# Design review: a minibinder against a YtkA-like domain

The target is a YtkA-like domain-containing protein from Bacillaceae.

Target sequence: MKKIMLFCTMFIMLAGCGKEEDIPQMLNVDLAVNPIQGEMKEPVKFQAKVAYGDEKVKDADDVSFEIWLANSDDHDKIAAKHKGNGIYEIEKTFDEEGTYYVYAHVTARDMHSMPKEEFVIGKPSPPEQNDGNKEMDEMDDMNEKDMN

Starting binder: MSRRERREERERIRRLLIQILGNFDVQFRNFKENPTKDNRRYALLSAKIMIRVNKIIGAKEPIRMLRLIERGEYDAFDLEEFIAKMKEVIESLQ

Computed backbone of the complex, before any changes:
């Protein structure tokens, strides 16, 4: 009786160590900006849909949007509200025309992801001369090609 | 495990490595450009995930390089050399 119970316990422990539990999933963040072409003093919605593999992440440790006007060192970082089903949102109005950038900063499942998007309020800014985001765009293109 | 299942697992790991390498590149460059407390933490998180996956496949050289980041030896870490090493590892999983 004791030997049978010990044997069954050992089988259960071995079954609980499956390979799929050892392989981490990817933290996926789908960043959407609506409208992508907006107007001054009209609201723009920023949405991050957060998933870990197929799991909708309802309990992210931190979700915020970092927003700035092209050629500006003044970055605004705003904490998002969870709206259900792994969707995190803010709304913001803008008093200055130009090209803007946004990062969605998401920390969850011991990972950090920061997708970037561009949007415009009124007329676009002149092109940025020193764009550190060029490296990120190139990496995104590589990922899409490799995934296909 | 069958041959088909082993091939599918390798391809899943290969796709994961591509994705986490891309994220690591972003986080480490962001930290190097603007070394805030938060950006350091994000770079460290991305390095730890890379270590976990490289341990699964037994890739020792990438792990050794990433340990520099865990130790805070950021100037000793060569990002371009690391990316090149990871591309070799990723290709080896086909």
């Amino acid at each position: 009786m004791k030997k049978i119970m010990l044997f069954c316990t050992m089988f259960i422990m071995l079954a609980g160590c499956g390979k799929e539990e050892d392989i981490p999933q990817m933290l996926n963040v789908d960043l959407a900006v609506n409208p992508i072409q907006g107007e001054m003093k009209e609201p723009v919605k920023f949405q991050a849909k957060v998933a870990y593999g197929d799991e909708k992440v309802k309990d992210a440790d931190d979700v915020s949007f970092e927003i700035w006007l092209a050629n500006s060192d003044d970055h605004d970082k705003i904490a998002a509200k969870h709206k259900g089903n792994g969707i995190y949102e803010i709304e913001k109005t803008f008093d200055e025309e130009g090209t803007y950038y946004v990062y969605a900063h998401v920390t969850a499942r011991d990972m950090h992801s920061m997708p970037k998007e561009e949007f415009v309020i009124g007329k676009p800014s002149p092109p940025e001369q020193n764009d550190g985001n060029k490296e990120m765009d190139e990496m995104d293109d590589m990922n899409e090609k490799d995934m296909n | 495990m069958s041959r088909r299942e082993r091939r599918e697992e390798r391809e899943r790991i290969r796709r994961l490595l591509i994705q986490i390498l891309g994220n690591f590149d972003v986080q480490f460059r962001n930290f190097k450009e603007n070394p805030t407390k938060d950006n350091r933490r994000y770079a460290l998180l991305s390095a730890k995930i890379m270590i976990r996956v490289n341990k699964i496949i037994g890739a020792k050289e990438p792990i050794r390089m990433l340990r520099l980041i865990e130790r805070g030896e950021y100037d000793a870490f060569d990002l371009e050399e690391f990316i090149a090493k990871m591309k070799e590892v990723i290709e080896s999983l086909q």

All structures here are computer models, and every effect on binding is predicted from them rather than measured.

## Around target H112 and P24

Round 1 makes the substitution Y42Q in binder helix 2, which is predicted to weaken binding greatly. In the starting design Y42 rests against target H112. The variant cannot be placed reliably on the target, so its contacts are unknown, but glutamine probably cannot replace the broad face of an aromatic ring. The starting design remains the current lead.

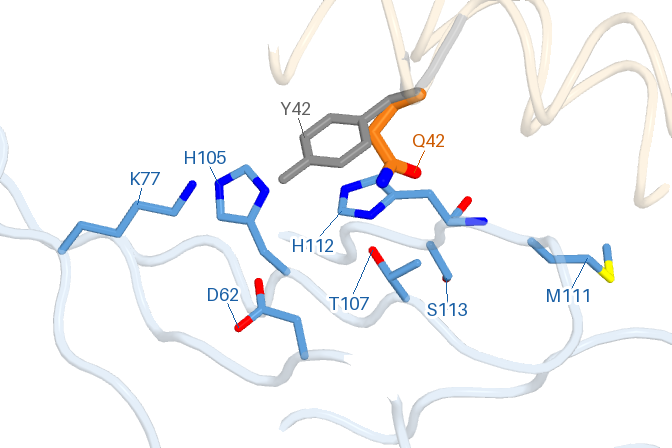
Y42Q overlaid on the earlier pose near target K77, H105 and H112, with the old side chain gray, the new one orange and target residues blue. Here and below, any dashes link polar atoms that lie close in one sampled model; only those that persist from model to model count as bonds in the text.

Round 2 tries L16W in helix 1, and predicted binding is essentially unchanged. The leucine touches target P24 and M26. Tryptophan keeps both, reaches target I23 and hydrogen-bonds to the P24 backbone. However, the binder shifts and its E9 leaves target I23, so gains and losses may cancel. L16 stays.

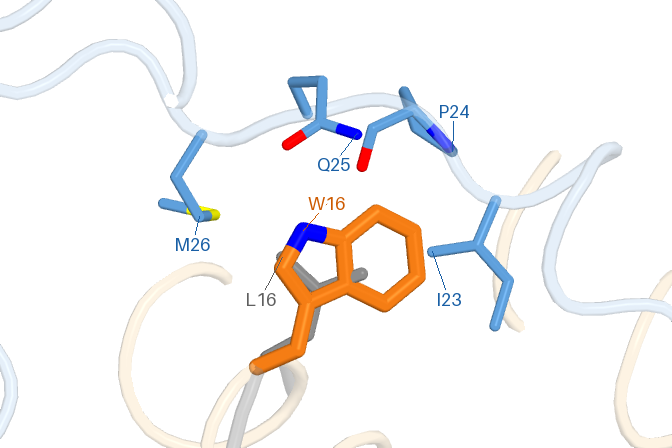
L16W beside target I23, P24 and M26, with the old binder overlaid on the new pose.

In round 3, I49M in helix 2 comes out ahead in the prediction. Isoleucine reaches only target M111, whereas methionine also meets target P24 and D110, and binder L45 gains contact with M111. The longer, more flexible side chain appears to span this patch better. I49M is carried forward into the current lead.

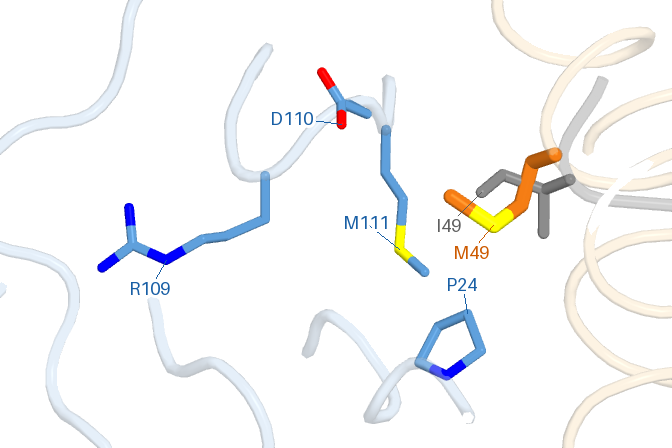
I49M among target P24, D110 and M111.

## Helix 2 beside target I23

I56M, in round 4, finishes level with the current lead in the prediction. Binder I56 lies against target E21 and I23, and methionine trades E21 for D22 while keeping I23. The pose moves, bringing binder Q27 against target M114. Either nonpolar side chain seems to cover I23 adequately, and I56 is retained.

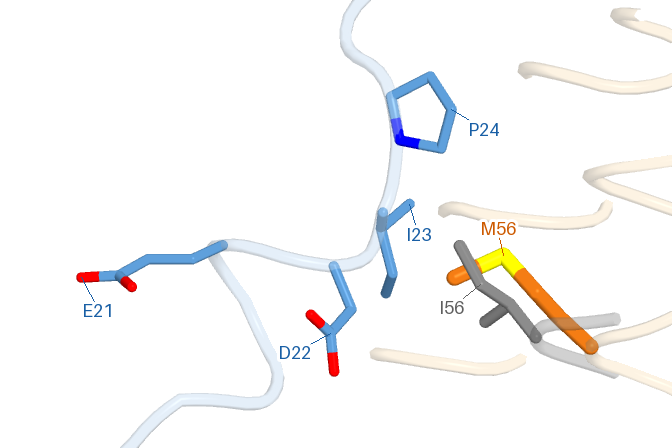
I56M next to target E21, D22 and I23.

Round 5 puts I56K at the same position and is predicted to weaken binding. Lysine still touches target E21 and I23, and adds a hydrogen bond to the E21 backbone. Although this stretch of the target is acidic, no salt bridge appears. Since methionine is tolerated, the likely cost is placing a charge beside nonpolar I23. The substitution is dropped.

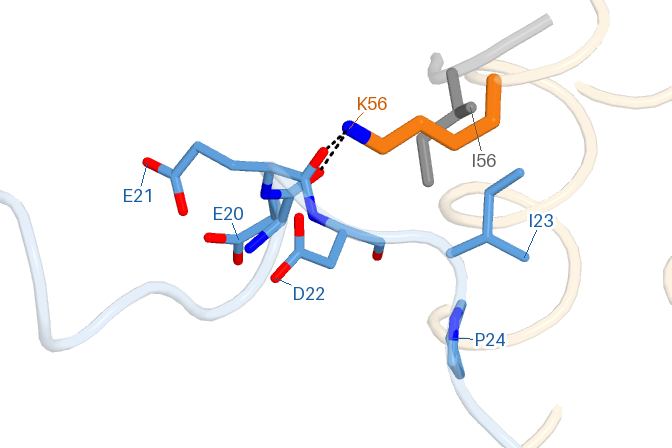
I56K along the target stretch from E20 to P24.

## Helix 2 facing target M111 and K77

With L45I, round 6 is predicted to strengthen binding. Leucine contacts target D110 and M111, while isoleucine keeps only M111. The gains lie elsewhere: binder R41 forms a salt bridge with target D62, binder Y42 meets target H105, and binder Q27 meets target M114. Branching closer to the backbone may let the surrounding residues settle better. L45I joins I49M in the current lead.

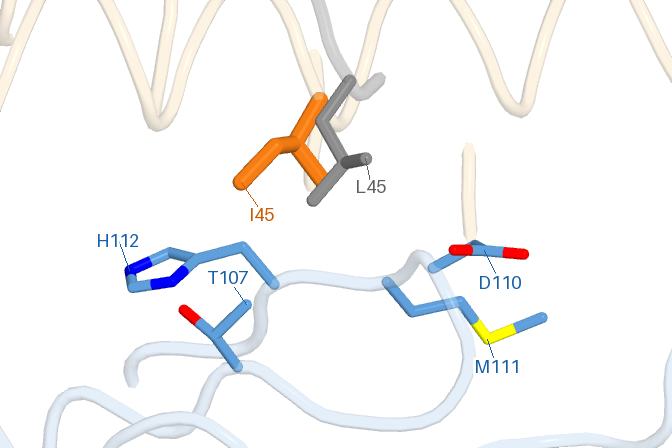
L45I near target T107, D110, M111 and H112.

Round 7 introduces D38F, which comes out behind in the prediction. The aspartate forms a salt bridge with target K77, a residue that phenylalanine only grazes. The bridge from binder R41 to target D62 also disappears, as does the contact of binder Y42 with target H105. The charge pair probably helps hold this end of the helix in place, and D38 stays.

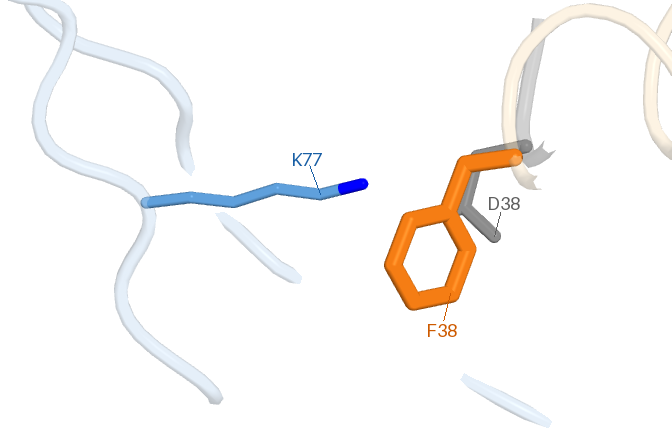
D38F opposite target K77.

In round 8, I45H is predicted to weaken binding sharply. Histidine gives up isoleucine's contact with target M111 to lean on and hydrogen-bond with target D110. The binder shifts: its L16 and Q19 pick up contacts, but its N23 and Q27 lose target H112 and its V26 loses target M114. Taken with leucine and isoleucine, this suggests that position 45 does best engaging M111 rather than D110. I45 is kept.

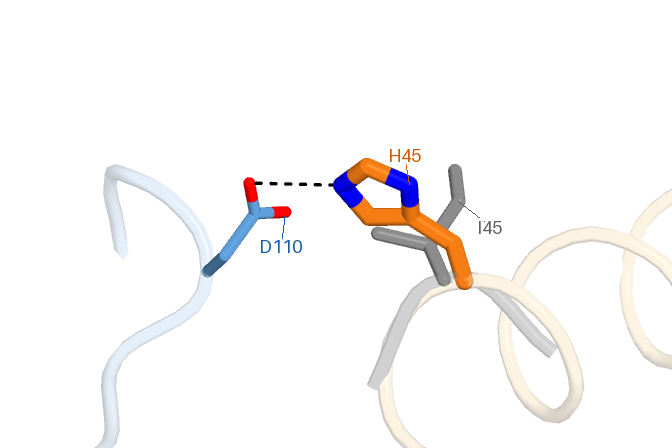
I45H beside target D110, with the old binder overlaid on the new pose.

## Helix 1 at target H112 and M114

Round 9 brings Q27I, and the variant comes out ahead in the prediction. Both side chains lie against target H112 and M114, but a nonpolar one plausibly suits the ring and the methionine better. Nearby, binder Q19 gains a hydrogen bond to target N28, and binder N30 reaches target M114. Binder N23 exchanges its hydrogen bond to the H112 backbone for contact with target S113. The current lead now carries Q27I as well.

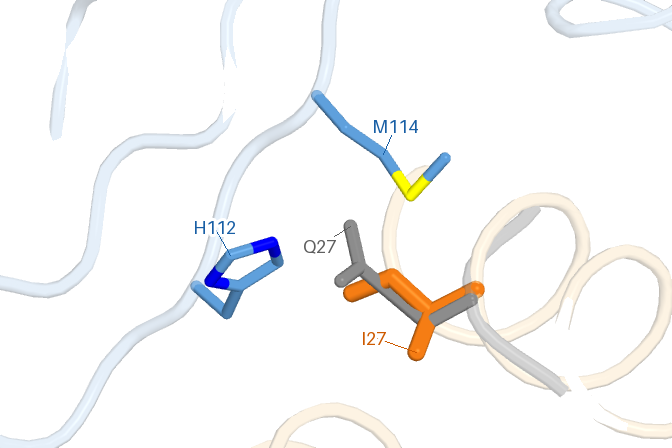
Q27I against target H112 and M114, with the old binder overlaid on the new pose.

## Helix 1 along target I23 to N28

I13L, in round 10, makes no appreciable difference to predicted binding. Leucine touches target I23 just as isoleucine does, so this contact seems indifferent to where the side chain branches. I13 remains.

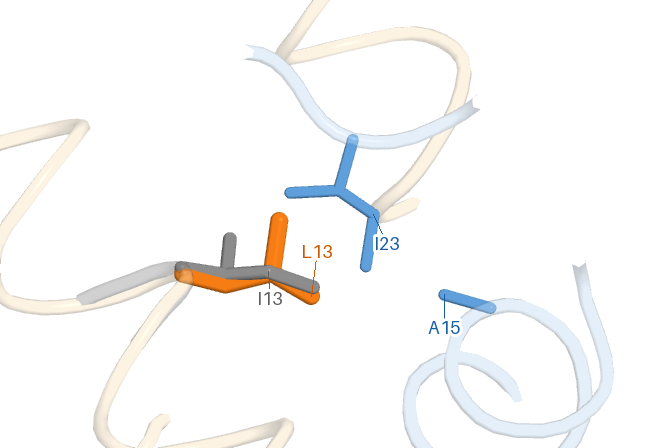
I13L near target A15 and I23, with the old binder overlaid on the new pose.

Round 11 tests E9D, and the prediction holds steady. The shorter acid still reaches target I23, which suggests that glutamate's extra length contributes little. The current lead keeps E9.

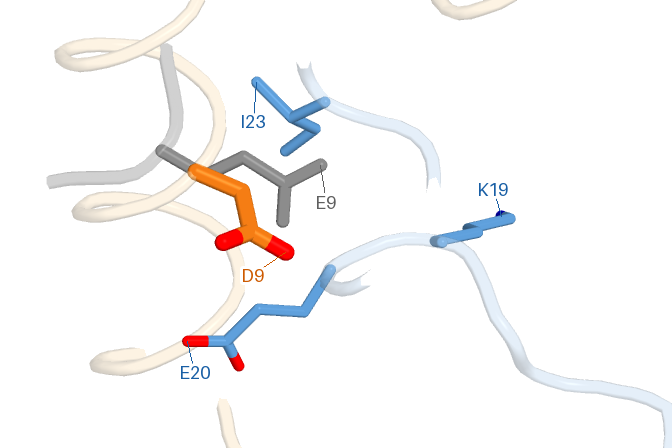
E9D near target K19, E20 and I23.

In round 12, Q19Y leaves predicted binding about where it is. Glutamine touches target M26 and hydrogen-bonds to target N28 and the L27 backbone. Tyrosine keeps M26 and the backbone bond and rests against L27, but loses the bond to N28. Binder L16 also parts from target M26, and binder N23 from target S113. The added surface may only offset these losses, and Q19 stays.

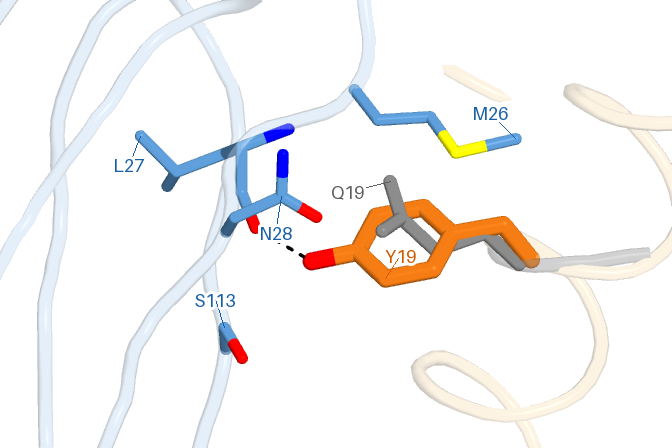
Q19Y among target M26, L27, N28 and S113.

## Helix 1 from position 19 to 29

Round 13 makes R29M, with a neutral result in the prediction. Neither the current lead's arginine nor the methionine holds a consistent contact with the target, which probably explains why removing the charge matters so little. It is not adopted.

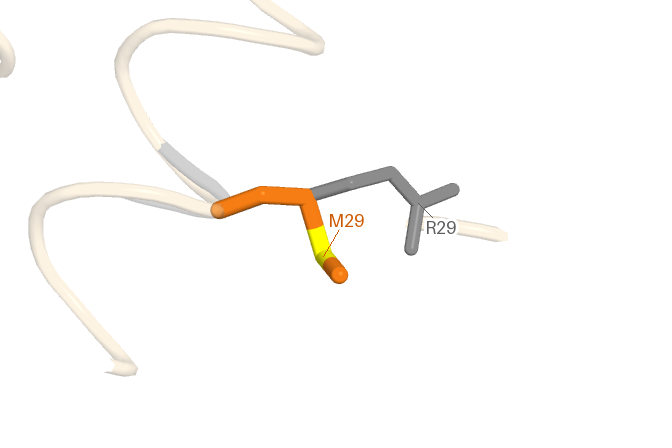
R29M with the old binder overlaid on the new pose and no target residue near enough to draw.

V26A, in round 14, roughly ties with the current lead in the prediction. Valine sits against target M114 and M136, while alanine only brushes M114. The pose adjusts and binder R12 gains a hydrogen bond to the backbone of target I23. That bond may compensate, or the valine contacts may be worth little. V26 is retained.

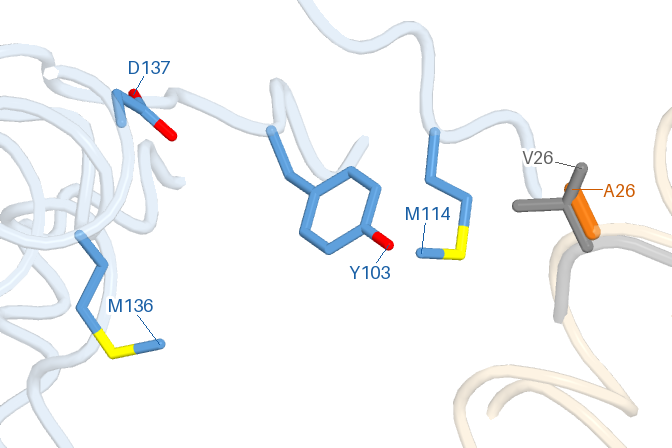
V26A near target Y103, M114 and M136.

Round 15 tries Q19N, and predicted binding is much the same. The shorter amide keeps target M26 but loses glutamine's hydrogen bonds to target L27 and N28. Together with the tyrosine result, this suggests that those bonds add little net benefit, perhaps because water serves as well. The current lead is unchanged.

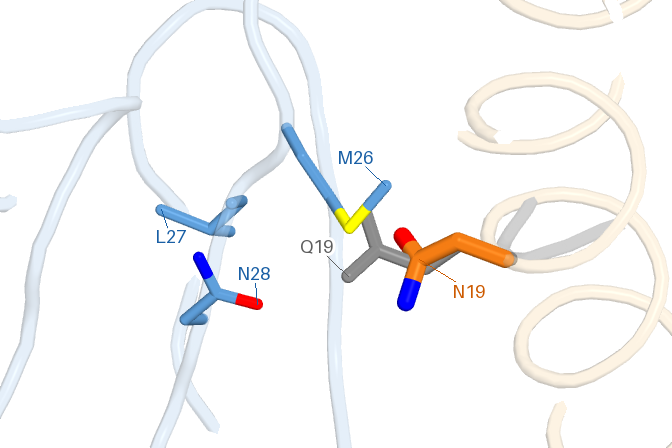
Q19N beside target M26, L27 and N28.

In round 16, V26K is predicted neither to strengthen nor to weaken binding noticeably. Lysine loses valine's contact with target M136 but stays against target M114 and hydrogen-bonds to its backbone. With both alanine and lysine tolerated, the position looks permissive. V26 stays.

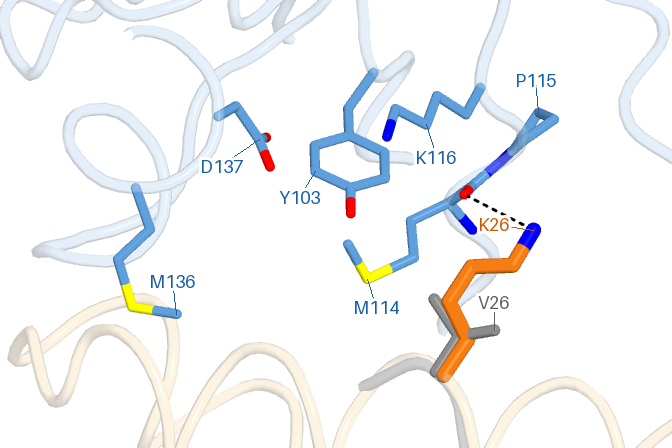
V26K near target M114, P115, K116 and M136.

## The whole interface

The best design overall carries Q27I, L45I and I49M, and comes out far ahead of the start in the prediction, with a confidently modelled interface.

Final binder: MSRRERREERERIRRLLIQILGNFDVIFRNFKENPTKDNRRYALISAKMMIRVNKIIGAKEPIRMLRLIERGEYDAFDLEEFIAKMKEVIESLQ

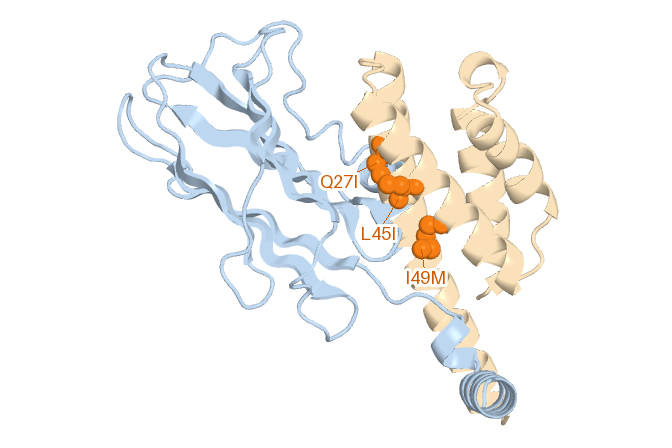
The final complex, with the target pale blue, the binder pale orange and the side chains that differ from the start as orange spheres.

The predictions favor a binder that lays nonpolar side chains along target M111, H112 and M114 and across to P24. On the binder, that means isoleucine at 27 against H112 and M114, isoleucine at 45 against M111, and a long, flexible methionine at 49 linking P24 with D110 and M111. Beside this patch they favor an aromatic tyrosine at binder position 42, which in the final model meets target H105 and H112 and hydrogen-bonds to K77. They also favor an acid at binder position 38 paired with K77. Binder R41 pairs with target D62 nearby, though its contribution is not tested separately.

Binder position 56 does best uncharged and nonpolar beside target I23. Binder positions 9, 13, 16, 19, 26 and 29 accept the substitutions tried without predicted gain. The changes to avoid are trading the ring at 42 for an amide, replacing the acid at 38 with a bulky nonpolar group, and putting histidine at 45 or lysine at 56. An extra modelled hydrogen bond is a poor reason to give up a well-fitting nonpolar contact on this target.